User: The target is an acyltransferase from unclassified Gammaproteobacteria, possibly just one domain of it.

Target sequence: MHLFDDYKLAKTSTLIRVETREDNHLAAVRLAQQCMRNLEIISRDLDPSIYDTPDFVDAVKQLALKSRFAKIRILVFEPETIAHHGHRLIDLARHLSSYIELRKASNENKDYNEALLIADETGFLHRDSTERYEGKLNFNDKRQSKYLLHQFEAMWETGTPDPNLRGLTI

Starting minibinder: DEEEKKFRENFAYLTKKAEKYVEEQGSSLSVEDIMFDAMLKAIDKGKLEELNEAMAKGLSEEIIKEYMDIFKEVFKEKKKKEKQ

Predicted complex (target, then binder):
Amino acid sequence: MHLFDDYKLAKTSTLIRVETREDNHLAAVRLAQQCMRNLEIISRDLDPSIYDTPDFVDAVKQLALKSRFAKIRILVFEPETIAHHGHRLIDLARHLSSYIELRKASNENKDYNEALLIADETGFLHRDSTERYEGKLNFNDKRQSKYLLHQFEAMWETGTPDPNLRGLTI
Amino acid sequence: DEEEKKFRENFAYLTKKAEKYVEEQGSSLSVEDIMFDAMLKAIDKGKLEELNEAMAKGLSEEIIKEYMDIFKEVFKEKKKKEKQ
């Protein structure tokens, strides 16, 4: 559980394999807690067990508080499902529109089935399939993080706003 | 960069003032929660960019007072709800 406490964003260069939901959640929290500016997320339904959690939402709040130019970008594929279920991170984003932007991925990317979080172009959490929790984590691999960021940017560029992500308090 | 470093230093300074205030009030309310709600209130008042600019470039006595006034307002609102 505390395996990641000694890992520092931009300092500790170790590829870590994660295999459980709980380890993915902890990894996402530790990356977000140490993030100082840029956070990118790709998640089809914004995985509630990882991102709809008090500690992850608190990490995002603190990033916005401590960083004037924080830029948090979230690309999702199933905005209707997210809105129907409700999600604390969506609720937070409505209050922090200058820091957090959500987009729905375009139809041309509909078959993309991976999950990704990138912190400060430097650390990442990456799963090859959203249906499994096997993934790779590194708090300091700028080359791989920039490669993953390039893929994020390509899909982000064609992403669009979606009413289910913006504004109806239900 | 120099503005980001100054911002973090000034944010830490305001955080310490906020902590001292809550401690002096004998309250166990979360300073972090109050600071976040103060940020939201600053957004509603159209003052967040002014406060952030001041933290990045130089925190005047006037701006410190303005921030603490917002912080105290949020503190009182949370304290009132806690008793209800």

Model: Every structure and outcome here is computed by a model, and none is confirmed by experiment.

User: E32, in the binder's second helix, only grazes target Q62 and L65. Is the E32V variant a poorer binder than the starting design?

Model: No, it is predicted to bind better and becomes the parent sequence. V32 rests against target Q62. Binder E3 and E4 gain salt bridges to target R68, and E4 meets target F69, though binder F36 leaves target L65. A compact, uncharged side chain probably sits more comfortably than glutamate near the target's acidic D58.

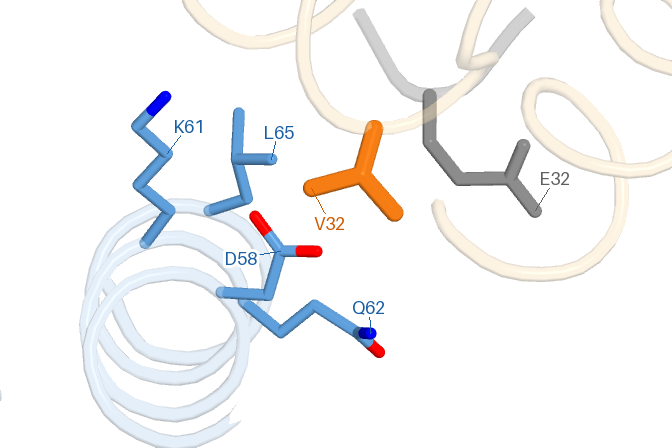
E32V beside target D58, K61, Q62 and L65, with the old side chain gray, the new one orange and target residues blue. Here and below, any dashes link polar atoms that lie close in one sampled model; only those that persist from model to model count as bonds in the text.

User: Binder F7, in the first helix, lies against target K66 and R68, and V32 against target Q62. Should I expect F7Y with V32Y to boost binding?

Model: No, expect a decline. Y7 keeps the same partners, while Y32 touches target K61, Q62 and L65 and hydrogen-bonds to the target backbone at D58 and Q62. However, binder E3 and E4 lose target R68 and F69, with E4 turning to target R37. The larger ring at 32 may shift the binder, but either change could be responsible.

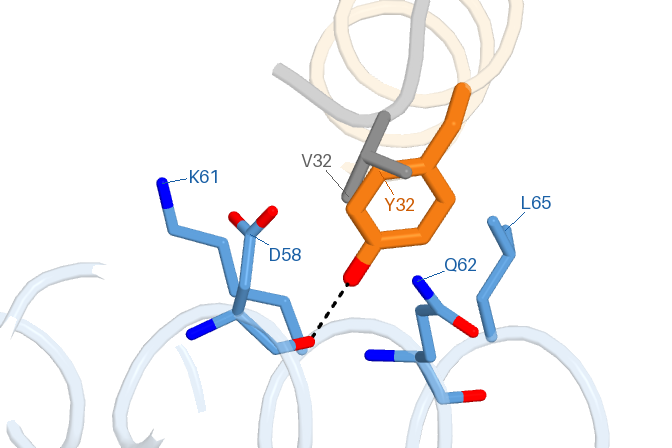
V32Y with target D58, K61, Q62 and L65.

User: Binder R8 leans on target M36. Is binding preserved, improved, or reduced following R8Q?

Model: Preserved, in the prediction, so the parent sequence stays. Q8 trades the M36 contact for a hydrogen bond to the backbone of target K66, which suggests that a positive charge is dispensable here.

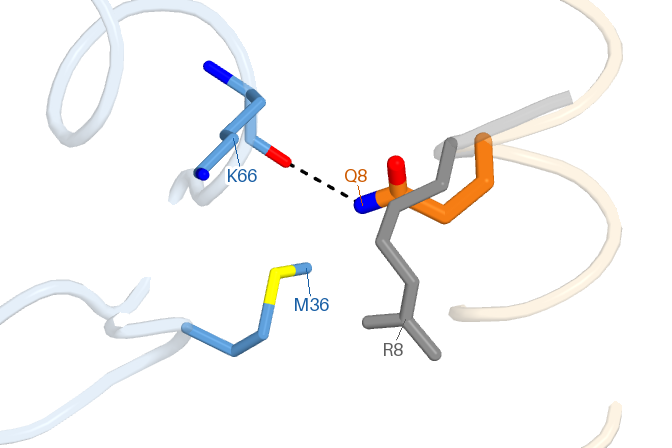
R8Q with target M36 and K66.

User: L40, in the binder's second helix, contacts target H95. Which direction does binding move with L40I?

Model: Nowhere; predicted binding stays flat, and L40 is kept. I40 also contacts target H95, so this spot seems to accept either shape of a similarly sized nonpolar side chain.

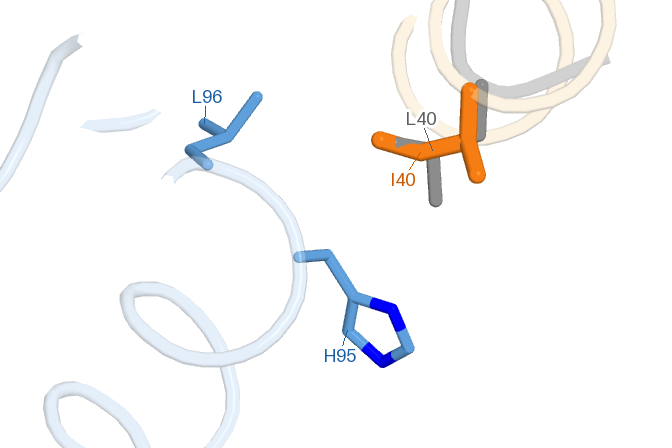
L40I with target H95 and L96.

User: Binder V32 sits against target Q62, and M39 against target L65. Would ordering V32E with M39G give me a better binder than I have now?

Model: No, a far worse one is predicted. The binder docks differently: E32 lies by target F69 and makes a backbone hydrogen bond with target R37, while G39 only brushes target M36. Glycine removes a nonpolar side chain and tends to loosen helices, and glutamate restores a charge, so both could contribute.

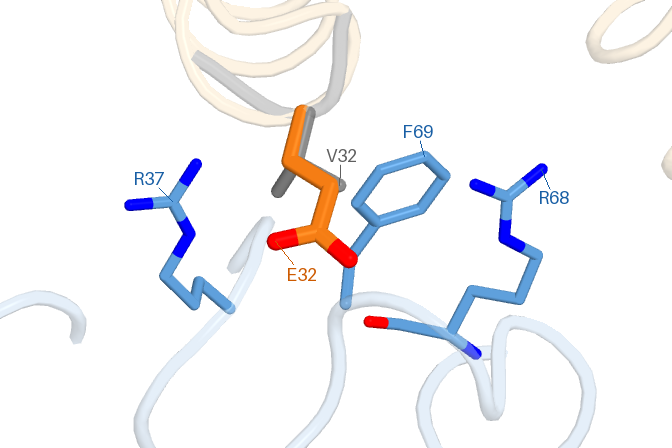
V32E with target R37, R68 and F69, the parent binder overlaid on the variant's pose.

User: Binder E4 pairs with target R68 and touches F69, while A56, in the third helix, just reaches that same arginine. Would E4L with A56N be a stronger or a weaker candidate?

Model: Much weaker, it seems, and the model finds no reliable docking. Leucine cannot form the salt bridge, and asparagine may crowd target R68, but their effects cannot be separated.

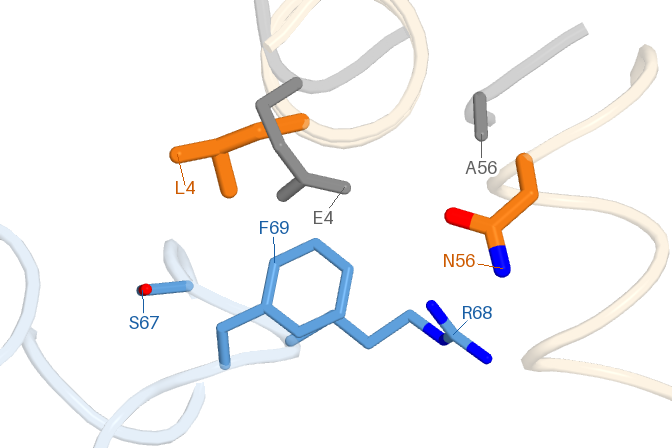
E4L and A56N with target S67, R68 and F69.

User: Binder R8 touches target M36, and F11 lies across target L65 and K66. Is R8N with F11M a poorer binder than the parent sequence?

Model: Yes, far poorer by prediction, with no trustworthy placement on the target. Since glutamine is tolerated at 8, lost charge is an unlikely explanation. Asparagine's shorter reach or weaker helix preference could matter, as could methionine's fit at 11.

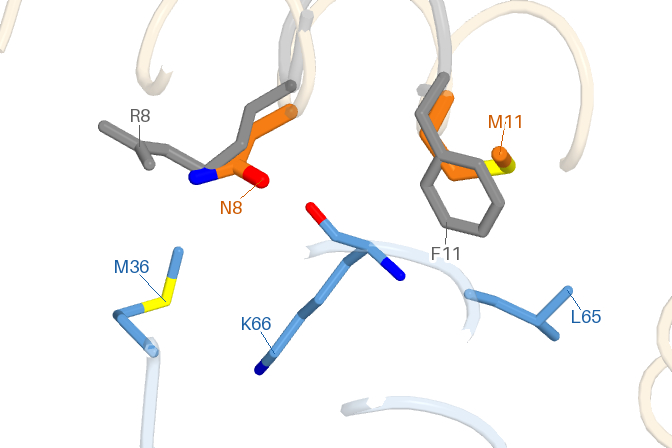
F11M and R8N with target M36, L65 and K66.

User: Binder V32 contacts target Q62, and L40 contacts target H95. Should I expect V32W with L40S to boost binding?

Model: No, expect a steep decline, with no dependable binding arrangement. Tryptophan may be too bulky at 32, and serine gives up the nonpolar surface that leucine and isoleucine both offer target H95. Either could be the cause.

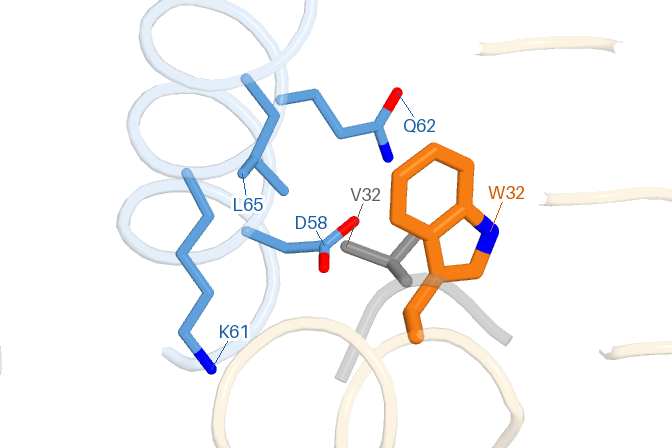
V32W with target D58, K61, Q62 and L65.

User: Binder E4 engages target R68 and F69, and M35, in the second helix, covers target L65. Is binding preserved, improved, or reduced following E4S with M35N?

Model: Sharply reduced, according to the model, which cannot settle on a pose. The pair removes an acidic partner for the arginine and puts a polar group by the leucine, plausibly weakening two parts of the interface at once.

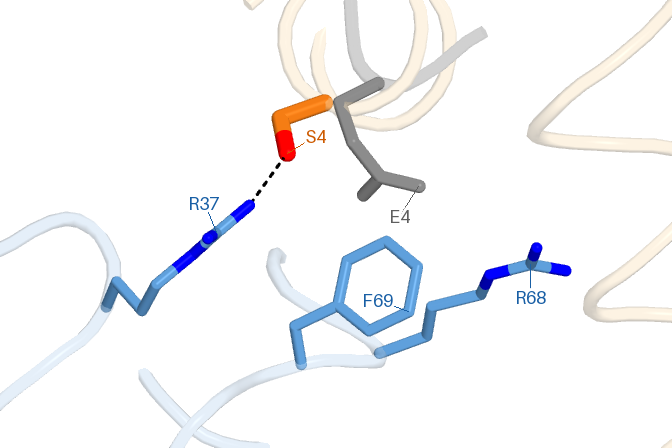
E4S with target R37, R68 and F69.

User: I43, in the binder's second helix, makes no consistent contact with the target. Which direction does binding move with I43K?

Model: Downward, in the prediction. K43 makes none either, yet binder E4 loses its salt bridge to target R68 and binder M35 leaves target L65. The effect looks indirect; perhaps isoleucine helps hold the binder's helices in place.

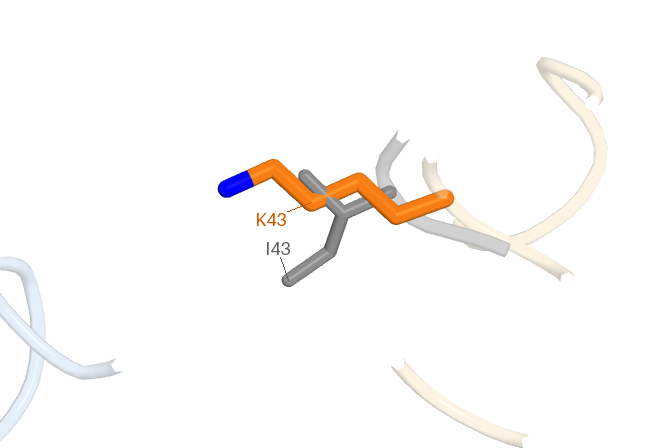
I43K, with no target residue close enough to draw.

User: In the binder's third helix, L48 skims target Y99 and E53 skims target R68. Would ordering L48I with E53K give me a better binder?

Model: No, it is predicted to be far worse. Neither new residue holds a target contact, and binder E4 loses target R68 and F69. A lysine near that arginine may be repelled, though the branched isoleucine could also disturb the helix.

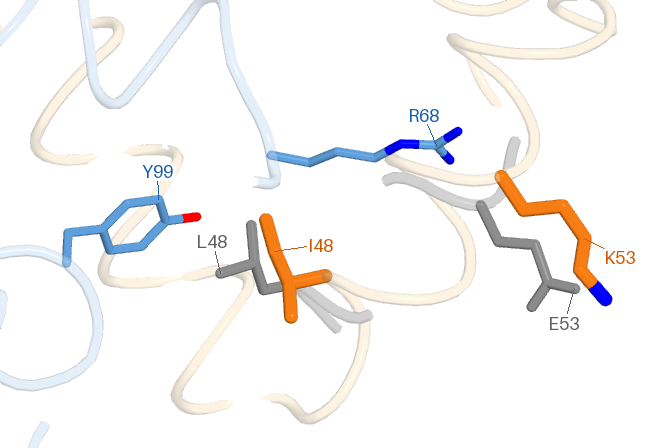
E53K and L48I with target R68 and Y99.

User: Binder F7 rests on target K66 and R68, and A56 lightly touches R68 too. Would F7M with A56R be a stronger or a weaker candidate?

Model: Far weaker, it seems, with no convincing docked structure. Methionine lacks the flat ring that lies along those long target side chains, and arginine brings positive charge toward target R68. This pair alone cannot show which matters more.

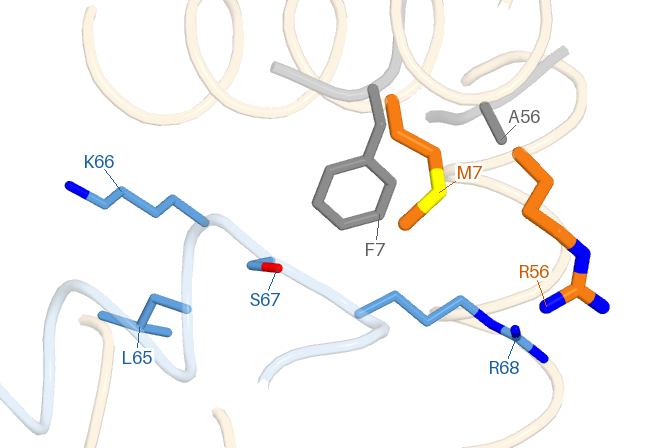
F7M and A56R with target L65, K66, S67 and R68.

User: Binder S28 is in a loop with no stable target contact, and N52, in the third helix, touches target R68. Is S28T with N52Q a poorer binder than the parent sequence?

Model: No, it is predicted to be better, and both changes enter the parent sequence. Q52 keeps target R68 and adds a hydrogen bond to target Y99, a bond N52 makes in the starting design. Binder E4 also packs against target R68. Glutamine's extra reach is a plausible reason, although T28, still without a steady contact, may contribute.

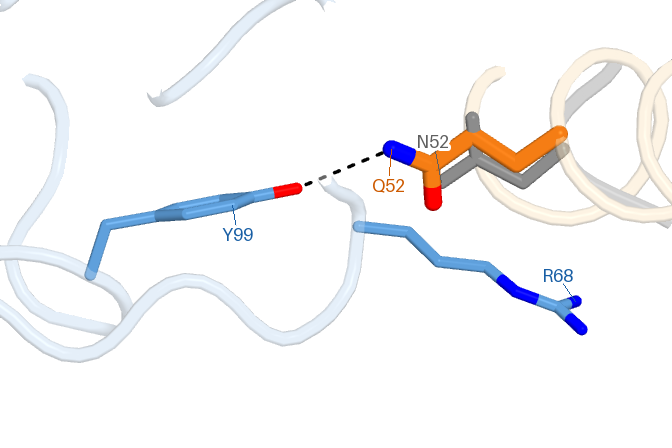
N52Q with target R68 and Y99.

User: Binder F11 covers target L65 and K66, while S30, in the loop, has no lasting target contact. Should I expect F11N with S30N to boost binding?

Model: Yes, a boost is likely, and this becomes the parent sequence. N11 keeps only target K66, N30 grazes target D58, and binder F7 gains target S67. A ring is evidently not required at 11. A smaller residue may let the first helix settle closer, but the contacts do not clearly explain the gain or assign it to one change.

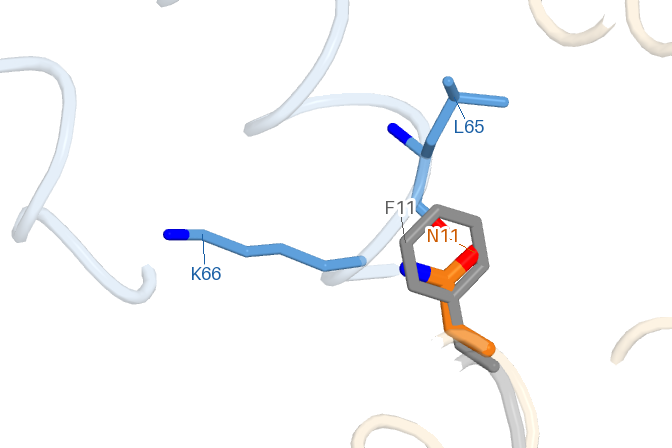
F11N with target L65 and K66.

User: Binder F7 now spans target K66, S67 and R68, and V32 contacts target D58 and Q62. Is binding preserved, improved, or reduced following F7E with V32E?

Model: Greatly reduced, in the prediction, and the docking becomes uncertain. Glutamate at 7 might seem suited to the basic neighbors, but it sacrifices the ring's broad surface. Glutamate at 32 also brings like charge toward target D58, so the blame cannot be divided.

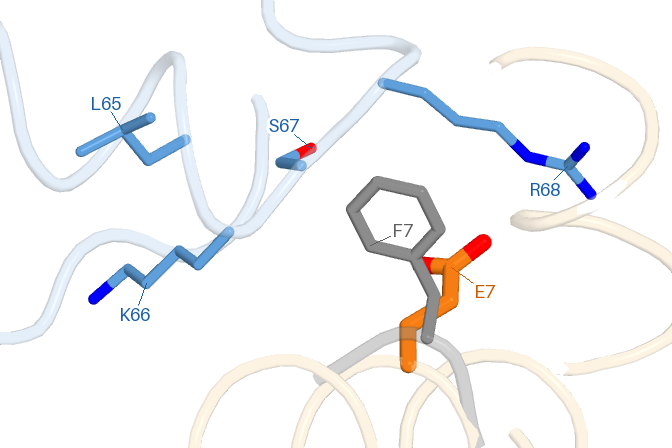
F7E with target L65, K66, S67 and R68, the variant overlaid on the parent's pose.

User: Binder A56 sits at the fringe of target R68. Which direction does binding move with A56R alone?

Model: Steeply downward, the model predicts. R56 presses against target R68, placing two positive charges together. Binder Q52 loses that arginine, and binder M39 loses target A64 and Y99. Repulsion and crowding are the likely causes, and this change could be enough to explain the earlier result with F7M.

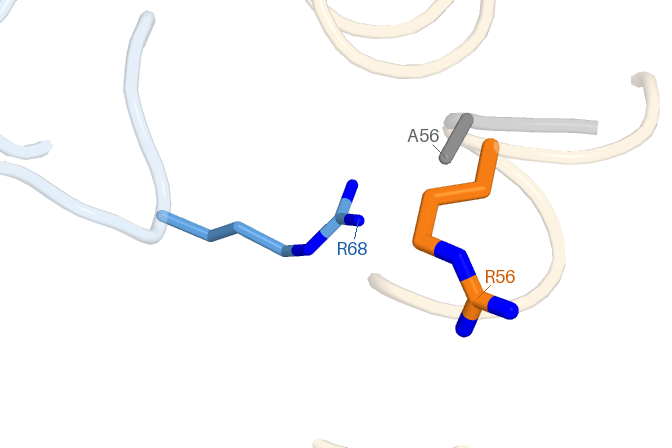
A56R with target R68.

User: Binder V32 lies against target D58 and Q62. Would ordering V32E by itself give me a better binder?

Model: No, a far worse one is expected. E32 keeps target Q62 but loses D58, and binder E3 and E4 both lose their salt bridges to target R68. This mirrors the first variant and suggests that an acid near target D58 shifts the whole binder. It may also account for much of the decline in both pairs containing V32E.

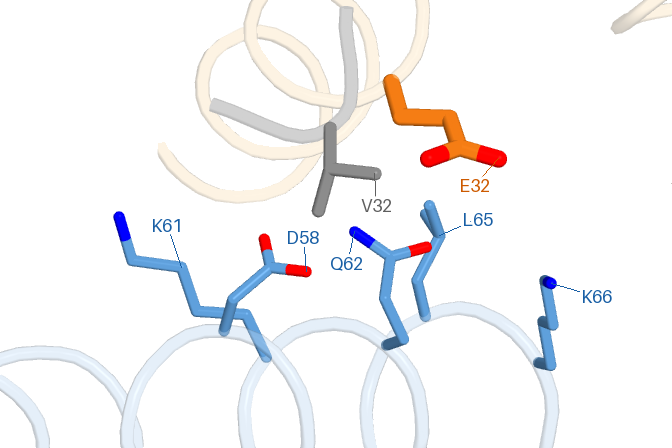
V32E with target D58, K61, Q62, L65 and K66.

User: Binder N30 grazes target D58, and F36, in the second helix, nestles against target K61, L92 and L96. Would N30S with F36L be a stronger or a weaker candidate?

Model: Weaker, it seems, so the parent sequence stands. S30 has no steady contact, and L36 keeps target K61 and L96 but swaps L92 for L65. Binder M39 loses target A64 and L65. Binder D33 no longer sits close to the like-charged target D58, but that is evidently not enough to compensate. Leucine may underfill this nonpolar patch, though N30S could share responsibility.

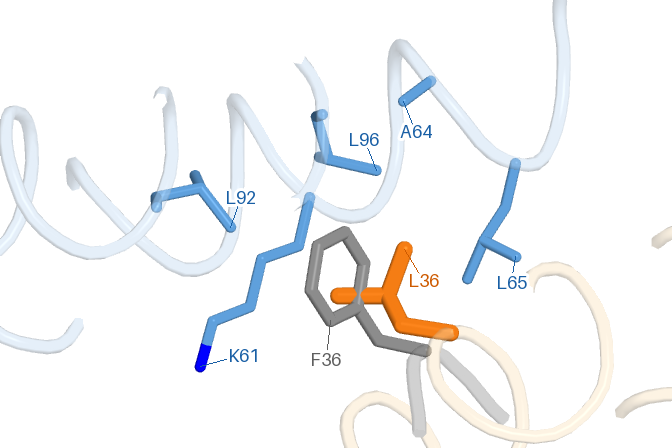
F36L with target K61, A64, L65, L92 and L96.

User: Which design is best overall?

Model: The one carrying F11N, S28T, S30N, E32V and N52Q. It is predicted to bind far better than the start, with a confidently modelled interface.

Final sequence: DEEEKKFRENNAYLTKKAEKYVEEQGSTLNVVDIMFDAMLKAIDKGKLEELQEAMAKGLSEEIIKEYMDIFKEVFKEKKKKEKQ

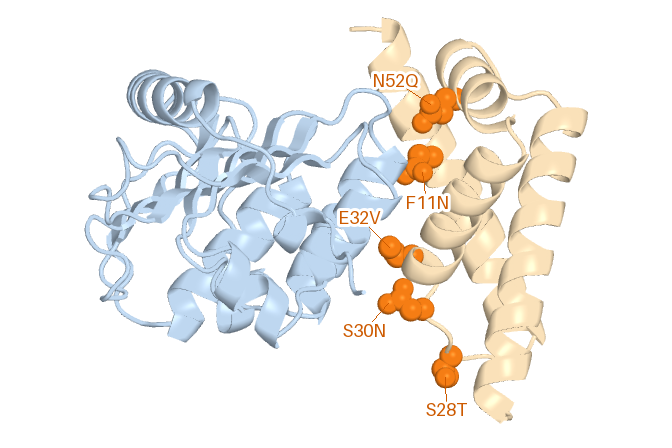
The whole final complex, with the target pale blue, the binder pale orange and side chains that differ from the start as orange spheres.

User: What does this target want from a binder?

Model: The predictions favor a nonpolar face on the binder's second helix: M35 and M39 on target L65, with M39 also reaching A64 and Y99, F36 on target L92 and L96, and leucine or isoleucine at 40 against target H95. Beside these, binder D33 pairs with target K61, and position 32 does best with compact, uncharged valine near target D58 and Q62.

They also favor surrounding target R68 with the binder's acidic E3, E4 and E53, the ring of F7, and Q52, which hydrogen-bonds to target Y99. Binder position 8 accepts arginine or glutamine, and 11 can be small and polar.

The clearest things to avoid are glutamate at 32, arginine at 56 and lysine at 43, each predicted to weaken binding on its own. Large rings at 32, lysine at 53, and replacements for E4, F7, M35, F36 or M39 also look unfavorable, though that evidence comes only from paired changes.